Residue replacements in a nanobody against RQC P-site tRNA stabilizing factor

The target is RQC P-site tRNA stabilizing factor from the Terrabacteria group.

Target sequence: MRLDRYLKVSRLIKRRSVAKEVADGGSIFVNGRVAKPSTEVKIGDELELKLGRNIIGVKVVLLLDHADVLQAEEMYEILYQESMTERRS

Starting nanobody, numbered sequentially along the chain: QVQLVESGGGLVQAGGSLRLSCAASGYDVSRATTGWYRQAPGKERELVAGIARQGGRLYYADSVKGRFTISRDNAKNTVYLQMNSLKPEDTAVYYCAAVFRDRGGENYWGQGTQVTVSS

Predicted starting complex, target first:
Amino acid sequence: MRLDRYLKVSRLIKRRSVAKEVADGGSIFVNGRVAKPSTEVKIGDELELKLGRNIIGVKVVLLLDHADVLQAEEMYEILYQESMTERRS
Amino acid sequence: QVQLVESGGGLVQAGGSLRLSCAASGYDVSRATTGWYRQAPGKERELVAGIARQGGRLYYADSVKGRFTISRDNAKNTVYLQMNSLKPEDTAVYYCAAVFRDRGGENYWGQGTQVTVSS
């Protein structure tokens, strides 16, 4: 599944254009490497999302073509979260 | 075997309150995302409130924010929907549903409970 599609369906990033823009900006890593919107996502992959002041690490556990809010919650497992009190440099 | 049984529906006057219960069996409610949906006559079923398996993250539809509260009691294996300040527009059949990743992310539904709010 394309990364941008996965991010949209899983609701990890809201709205379709935002997912593509964030991935192009080097804010998203798949298995430790900078990803593009077209990067393939598989079950078991680990994603790191740098969304403003938030960093979220997730494991891909389910791929759905369509999901409501509750189904989207089951597409990933949260591995870690960091907030605006920490900075990467 | 997964079962969800709703209870607590009924007739109530506008401004009143009801508490719906979703008793689960065959699994731990802490291991599944659970939601309350409702379907009014002539309308599609809509998600009203949800509680995520992970960290207990909560969701509410805009139409019920500040009036409805979802909660989970792991010891009783039950999910609740506290509905306050009820309006005639809240009249619907309310369904409890659980999402299981082991089953392809499909929803498992209870039988539904009728809530009727009279003016």
């Amino acid at each position: 599944m394309r990364l941008d599609r996965y991010l949209k369906v899983s609701r990890l990033i809201k709205r379709r254009s935002v997912a593509k823009e964030v991935a192009d900006g080097g804010s998203i890593f798949v298995n430790g490497r900078v990803a593009k919107p077209s990067t393939e996502v598989k079950i078991g992959d680990e994603l790191e999302l740098k969304l403003g002041r938030n960093i979220i690490g997730v494991k891909v556990v389910l791929l759905l073509d369509h999901a409501d809010v509750l189904q989207a919650e089951e597409m990933y497992e949260i591995l870690y979260q960091e907030s605006m009190t920490e900075r990467r440099s | 075997q997964v079962q969800l049984v709703e209870s607590g529906g009924g007739l109530v006057q506008a401004g009143g309150s009801l508490r719906l219960s979703c008793a689960a069996s065959g699994y731990d409610v802490s291991r599944a995302t659970t939601g309350w949906y409702r379907q009014a006559p002539g309308k599609e079923r809509e998600l009203v409130a949800g509680i995520a398996r992970q960290g207990g993250r909560l969701y509410y539809a805009d139409s019920v924010k500040g009036r409805f509260t979802i909660s989970r009691d792991n010891a009783k294996n039950t999910v609740y929907l506290q509905m306050n300040s009820l309006k005639p527009e809240d009249t619907a059949v309310y369904y409890c549903a659980a999402v299981f990743r082991d089953r392809g992310g499909e929803n498992y539904w209870g039988q539904g409970t009728q809530v009727t709010v009279s003016s």

None of these binders has been made or assayed, so every structure and outcome is a prediction.

The first design puts glutamine in place of Gly35 in the binder's CDR1, and predicted binding is far weaker. Gly35 only grazes target Leu70, and the variant cannot be placed reliably on the target. There may be too little room here for a long polar side chain.

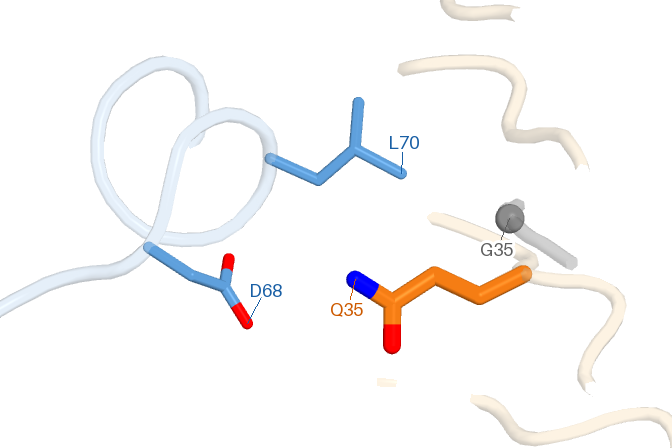
Glutamine in place of Gly35, with the old residue in gray, the new side chain in orange and target Asp68 and Leu70 in blue. Only one of the repeated predictions is pictured each time, with dashes for its possible hydrogen bonds; the text follows the consensus of the predictions, so the two can differ.

Leucine in place of Thr33 in CDR1, with phenylalanine in place of Arg101 in CDR3, underperforms badly in silico. In the parent sequence both residues engage target Glu74, Thr33 by hydrogen bonding and Arg101 through a salt bridge. Neither hydrophobic side chain can do the same, but with no trustworthy model of the complex, the loss cannot be assigned to either.

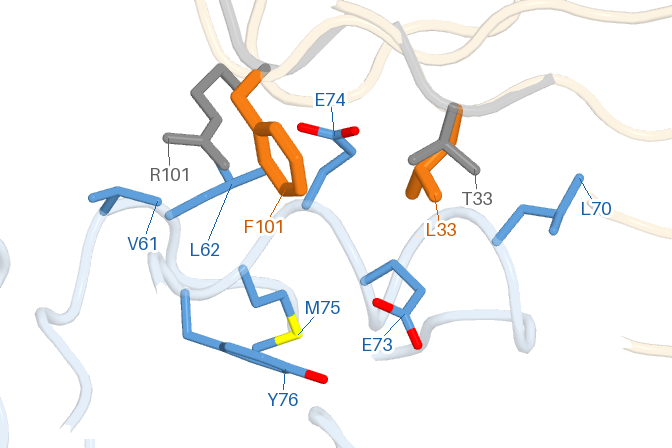
Phenylalanine in place of Arg101 and leucine in place of Thr33, laid onto the parent's pose near target Val61, Leu70 and Glu74.

Tyrosine in place of both Gly35 and CDR2's Gln54 is expected to hurt greatly, and the binding geometry becomes uncertain. Gln54 hydrogen bonds to the target backbone at Glu73, Tyr76 and Ile78, a role that suits its amide better than a bulky ring. Crowding at binder position 35 could also explain the result.

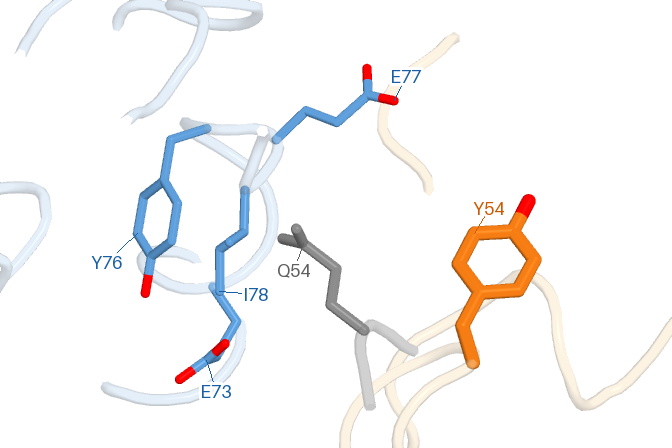
Tyrosine in place of Gln54, laid onto the parent's pose beside target Glu73, Tyr76, Glu77 and Ile78.

With glutamate in place of Tyr59 in CDR2 and serine in place of Gly104 in CDR3, predicted binding is weaker. Tyr59 rests on target Val69, while Gly104 only brushes target Leu62 and Leu64. No dependable complex emerges, though trading an aromatic contact for a negative charge near an acidic helix is a plausible cost.

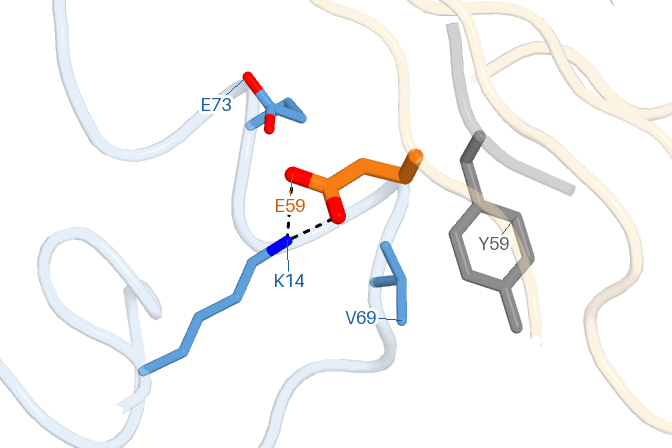
Glutamate in place of Tyr59, with target Lys14, Val69 and Glu73.

Valine in place of Thr34 in CDR1 and histidine in place of Ala52 in CDR2 leave predicted binding about the same. Valine, like threonine, hardly reaches target Leu70, and histidine only skims target Glu73, where alanine packs. The backbone hydrogen bond from binder Thr33 to target Glu74 disappears, as does the bond from binder Arg57 to target Tyr76, at no evident net cost. Neither replacement is kept.

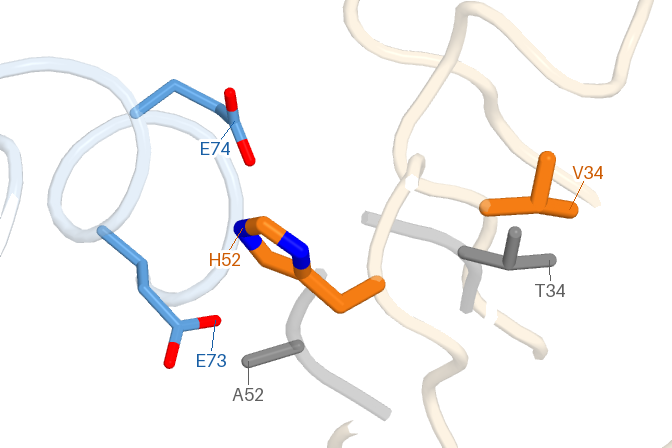
Histidine in place of Ala52 and valine in place of Thr34, with target Glu73 and Glu74.

A design with leucine in place of Thr33 and proline in place of Gly50 in CDR2 underperforms in silico. Its position on the target is unresolved. Leucine lacks the hydroxyl that Thr33 offers target Glu74, and proline may strain the binder's backbone near target Leu70, so either could be responsible.

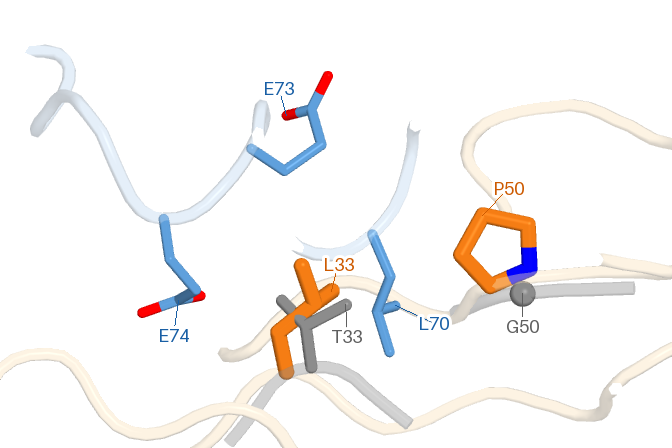
Leucine in place of Thr33 and proline in place of Gly50, with target Leu70, Glu73 and Glu74.

Isoleucine in place of Val29 in CDR1 makes no appreciable difference in silico. Neither residue holds a lasting contact with the target. Elsewhere, binder Arg101 exchanges its hydrogen bond to the backbone of target Tyr76 for a salt bridge with target Glu77. The starting nanobody remains the parent sequence.

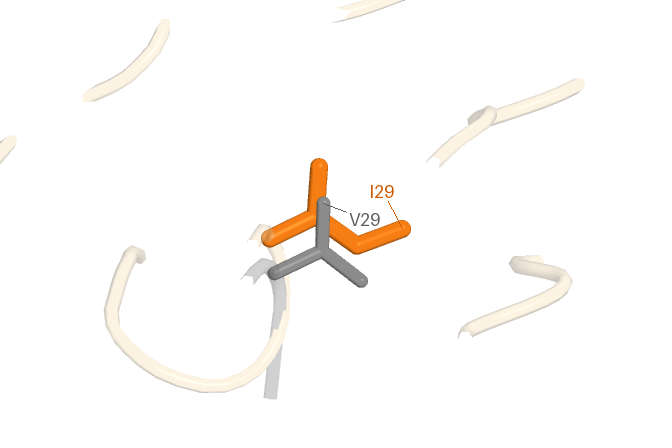
Isoleucine in place of Val29, with no target residue near enough to show.

Aspartate in place of Gly104 and asparagine in place of Gly105, both in CDR3, are together expected to hurt. The backbone of Gly105 hydrogen bonds to target Gln71 in the parent sequence, whereas the variant finds no convincing placement. The loop may need a glycine's flexibility, or the added acid may be repelled by the target's own.

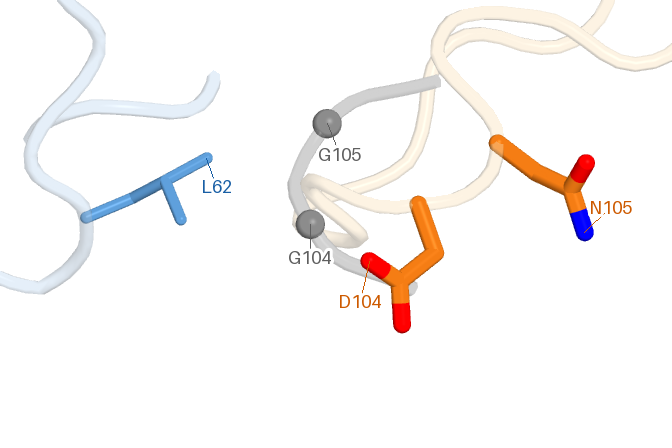
Asparagine in place of Gly105 and aspartate in place of Gly104, laid onto the parent's pose near target Leu62.

The next design combines glycine in place of Ala52, lysine in place of Arg101, alanine in place of Gly104 and glutamine in place of Asn107, and its predicted binding is weaker. Glycine removes the methyl group at the contact with target Glu73, and lysine keeps a positive charge for target Glu74 but changes its geometry. The other two positions make only glancing contacts in the parent sequence. The complex is too uncertain to single out a cause.

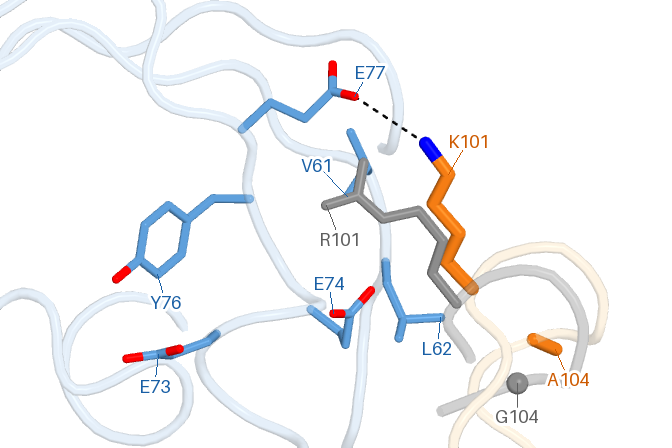
Lysine in place of Arg101 and alanine in place of Gly104, with target Val61, Leu62, Glu74 and Tyr76.

Leucine in place of Ala52, with histidine in place of Arg53, outperforms the parent sequence in silico. In CDR2, leucine keeps the contact with target Glu73 and extends to target Leu70, while histidine lies against target Glu74 without arginine's salt bridge. Binder Thr33 loses its backbone hydrogen bond to that glutamate, and binder Arg57 its bond to target Tyr76. Added nonpolar contact may outweigh these losses, though neither replacement is tested alone. Both are carried forward.

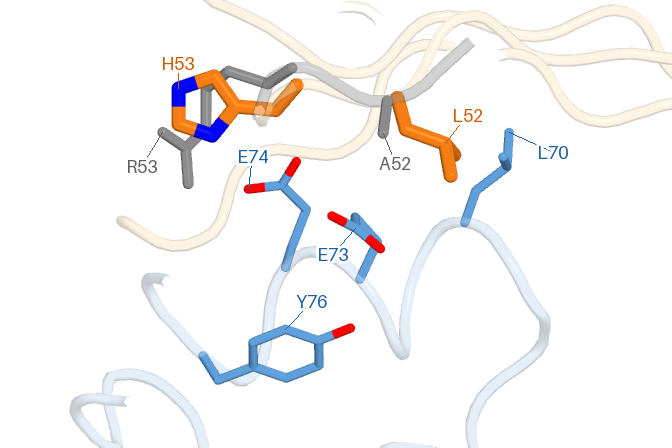
Histidine in place of Arg53 and leucine in place of Ala52, with target Leu70, Glu73, Glu74 and Tyr76.

Predicted binding is much weaker with lysine in place of Gly50 and leucine in place of Arg101. Leucine cannot reproduce arginine's polar bonds to target Glu74 and Tyr76, and lysine brings bulk and charge to what may be a tight space beside target Leu70. No reliable structure is available to tell these possibilities apart.

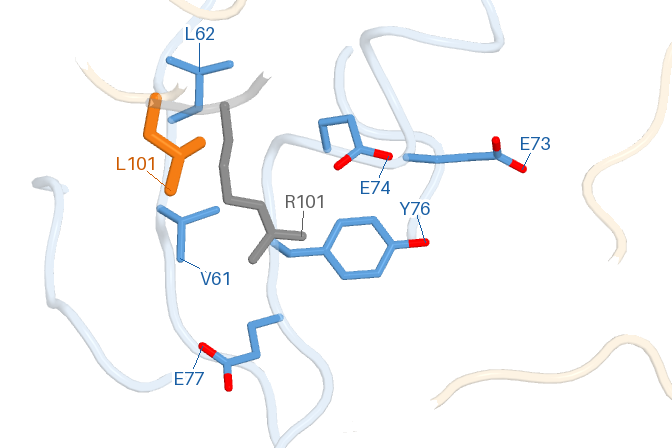
Leucine in place of Arg101, with target Val61, Glu74, Tyr76 and Glu77.

Leucine in place of Phe100 and serine in place of Gly104, both in CDR3, are jointly expected to help. Leu100 lightly touches target Leu62, where phenylalanine has no steady contact, and Ser104 gives up glycine's faint contacts with target Leu62 and Leu64. Binder Leu47 and His53 stop packing against target Val69 and Glu74, respectively. These contacts do not explain the gain. The design becomes the parent sequence.

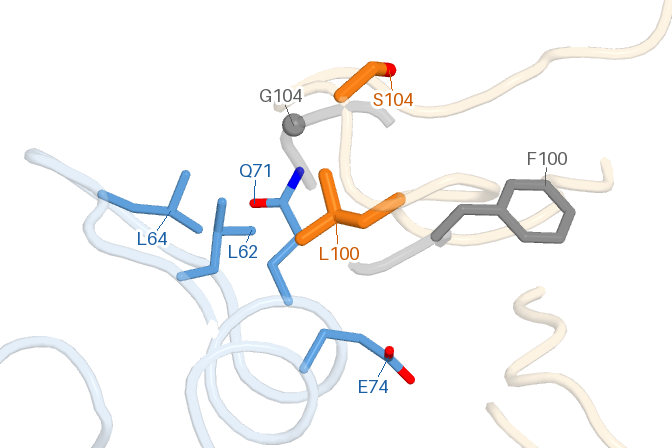
Serine in place of Gly104 and leucine in place of Phe100, with target Leu62, Leu64, Gln71 and Glu74.

Serine in place of Val29 underperforms in silico. Neither side chain engages the target, but binder Gln54 loses its packing against target Ile78, even as binder Leu47 and Asn107 settle against target Val69 and Gln71. Since isoleucine is tolerated here, a hydrophobic residue may help shape CDR1 in this parent sequence.

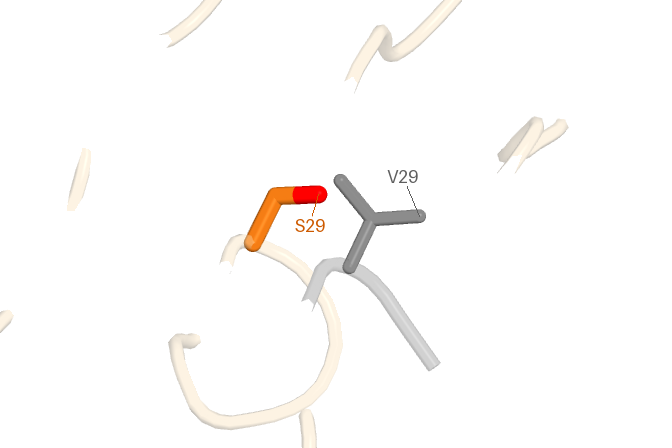
Serine in place of Val29, with no target residue close enough to draw.

With lysine in place of Asn107 in CDR3, predicted binding is weaker. Asparagine hydrogen bonds to target Gln71, whereas lysine lies along that residue and forms a salt bridge with target Asp68. Meanwhile, packing is lost between binder Leu52 and target Leu70, and between binder Gln54 and target Ile78. The new charge pair may come at the expense of the fit of CDR2.

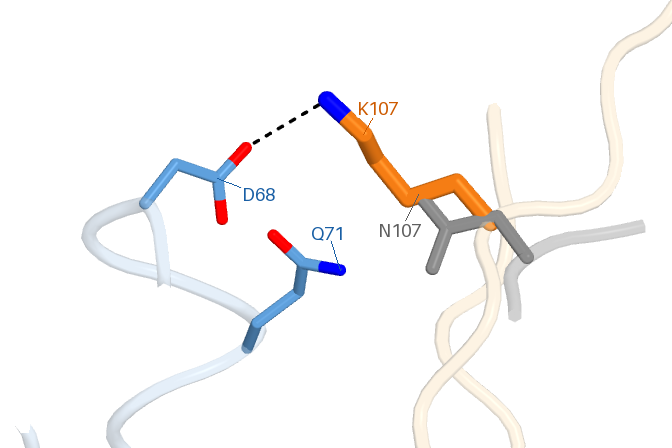
Lysine in place of Asn107, with target Asp68 and Gln71.

Another design has serine in place of Val29, arginine in place of His53, tyrosine in place of Gly55 and lysine in place of Asn107, and its predicted binding is stronger. Where histidine hydrogen bonds to target Glu74, Arg53 forms salt bridges with both Glu74 and Glu77. Tyr55 lays its ring on target Ile78, which glycine does not reach. Lys107 again pairs with target Asp68, and Ser29 stays off the interface. Because those two each hurt alone, the gain probably comes from the CDR2 pair or from the combination. All four replacements enter the parent sequence.

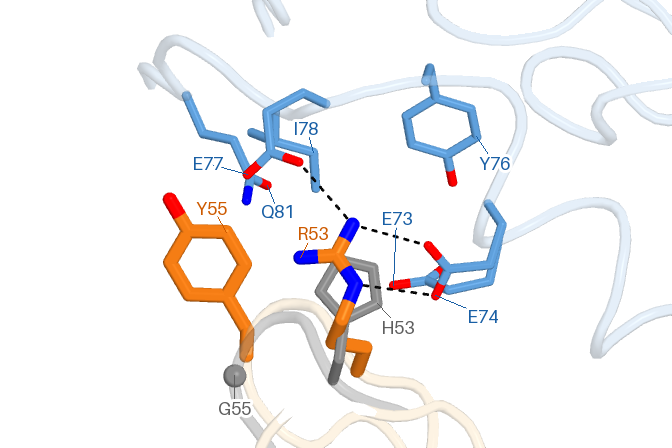
Arginine in place of His53 and tyrosine in place of Gly55, with target Glu74, Glu77 and Ile78.

Tyrosine in place of Leu52, together with histidine in place of Tyr59, is expected to hurt. Local contacts hold, as Tyr52 reaches target Leu70 in addition to Glu73, and His59 stays on target Val69. However, binder Tyr37, Leu47 and Arg53 lose their packing against target Leu70, Val69 and Glu74, respectively, suggesting that the target helix sits less snugly.

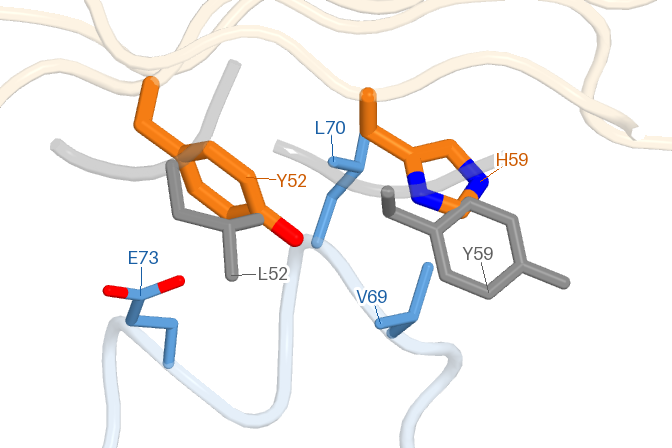
Tyrosine in place of Leu52 and histidine in place of Tyr59, with target Val69, Leu70 and Glu73.

Asparagine in place of Arg101 outperforms the parent sequence in silico. Arg101 at this stage forms a salt bridge with target Glu77, while the shorter asparagine only grazes Glu74 and Glu77. Binder Arg103 takes over the bridge and also packs against target Val61. Binder Gln54 gains a hydrogen bond to target Glu73, although binder Arg57 loses its bond to target Tyr76. The small polar residue may make way for a better-placed arginine, and it is kept.

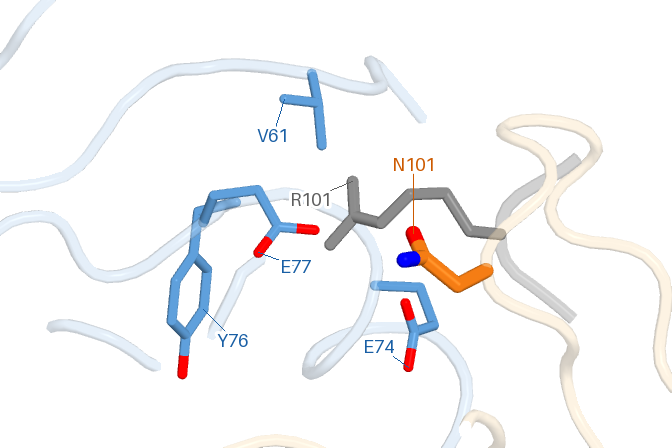
Asparagine in place of Arg101, with target Val61, Glu74, Tyr76 and Glu77.

Arginine in place of Tyr55, tryptophan in place of Arg57, isoleucine in place of Arg103 and alanine in place of Ser104 make predicted binding far weaker. Arg55 still covers target Ile78 and adds a hydrogen bond to target Gln81, and position 104 remains marginal. But Trp57 has no stable contact and Ile103 only brushes target Leu62, so the salt bridges from these positions to target Glu73 and Glu77 vanish. That loss is the likeliest cause, though it is not isolated.

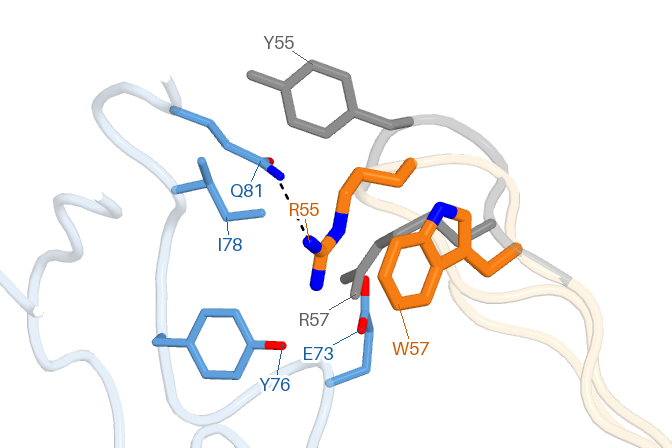
Arginine in place of Tyr55 and tryptophan in place of Arg57, with target Glu73, Tyr76, Ile78 and Gln81.

A design with lysine in place of Leu52, tyrosine in place of Arg53, and phenylalanine in place of both Tyr59 and Leu100 underperforms by a wide margin in silico. Lys52 adds a salt bridge with target Glu73 and hydrogen bonds to the target backbone, Phe59 spreads across target Val69, Leu70 and Glu73, and position 100 stays peripheral. Against this, Tyr53 hydrogen bonds to target Glu77 but forfeits arginine's salt bridges, and binder Gln54 loses its backbone-mediated bonds with target Glu73. Lysine may be competing with Gln54 for the same stretch of backbone, but the effects cannot be separated.

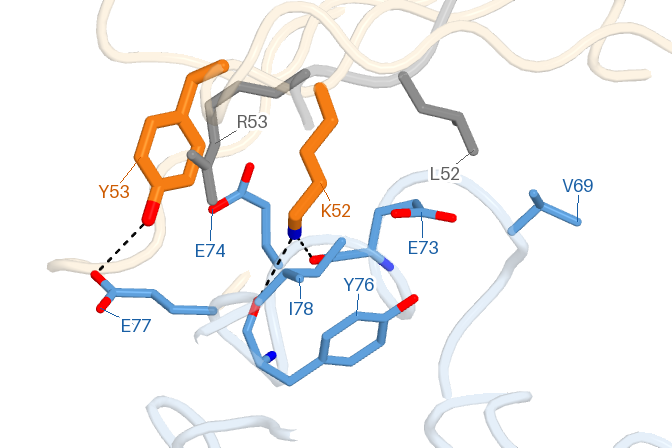
Lysine in place of Leu52 and tyrosine in place of Arg53, with target Glu73, Glu74, Tyr76, Glu77 and Ile78.

The best design overall is the one that introduces asparagine in place of Arg101, and it far outperforms the starting nanobody in silico, with a confidently modelled interface. It differs from the start by Ser29, Leu52, Tyr55, Leu100, Asn101, Ser104 and Lys107, with position 53 back to arginine.

Final sequence: QVQLVESGGGLVQAGGSLRLSCAASGYDSSRATTGWYRQAPGKERELVAGILRQYGRLYYADSVKGRFTISRDNAKNTVYLQMNSLKPEDTAVYYCAAVLNDRSGEKYWGQGTQVTVSS

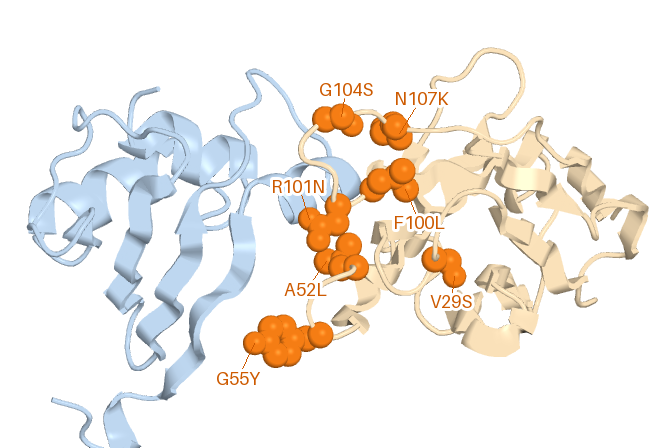
The whole final complex, with the target in pale blue, the binder in pale orange and side chains that differ from the start as orange spheres.

The predictions favor a binder that covers the target's Val69 and Leu70 with nonpolar surface and meets the surrounding acids with positive charge. Binder Thr33, Tyr59 and Val99 supply the cover with framework Tyr37 and Leu47, while the hydroxyls of Thr33 and Tyr37 bond to target Glu74 and Asp68. Arginines at binder positions 53, 57 and 103 meet target Glu73, Glu74 and Glu77. Binder Lys107 pairs with target Asp68, although it is favored only as part of a combination. In CDR2, the preferred arrangement is leucine at 52, glutamine at 54 to bond with the target backbone, and tyrosine at 55 over target Ile78. In CDR3, binder Gly105 bonds to target Gln71, and asparagine suits position 101 when Arg103 can take up the salt bridge.

The predictions disfavor enlarging binder Gly35. On the weaker evidence of combined replacements, they also disfavor replacing binder Gly50, Gln54, Tyr59 or Gly105, adding acidic residues, and putting large hydrophobic side chains in place of Thr33 or the interface arginines. A new contact is not expected to help when it comes at the cost of the packing and bonding around it.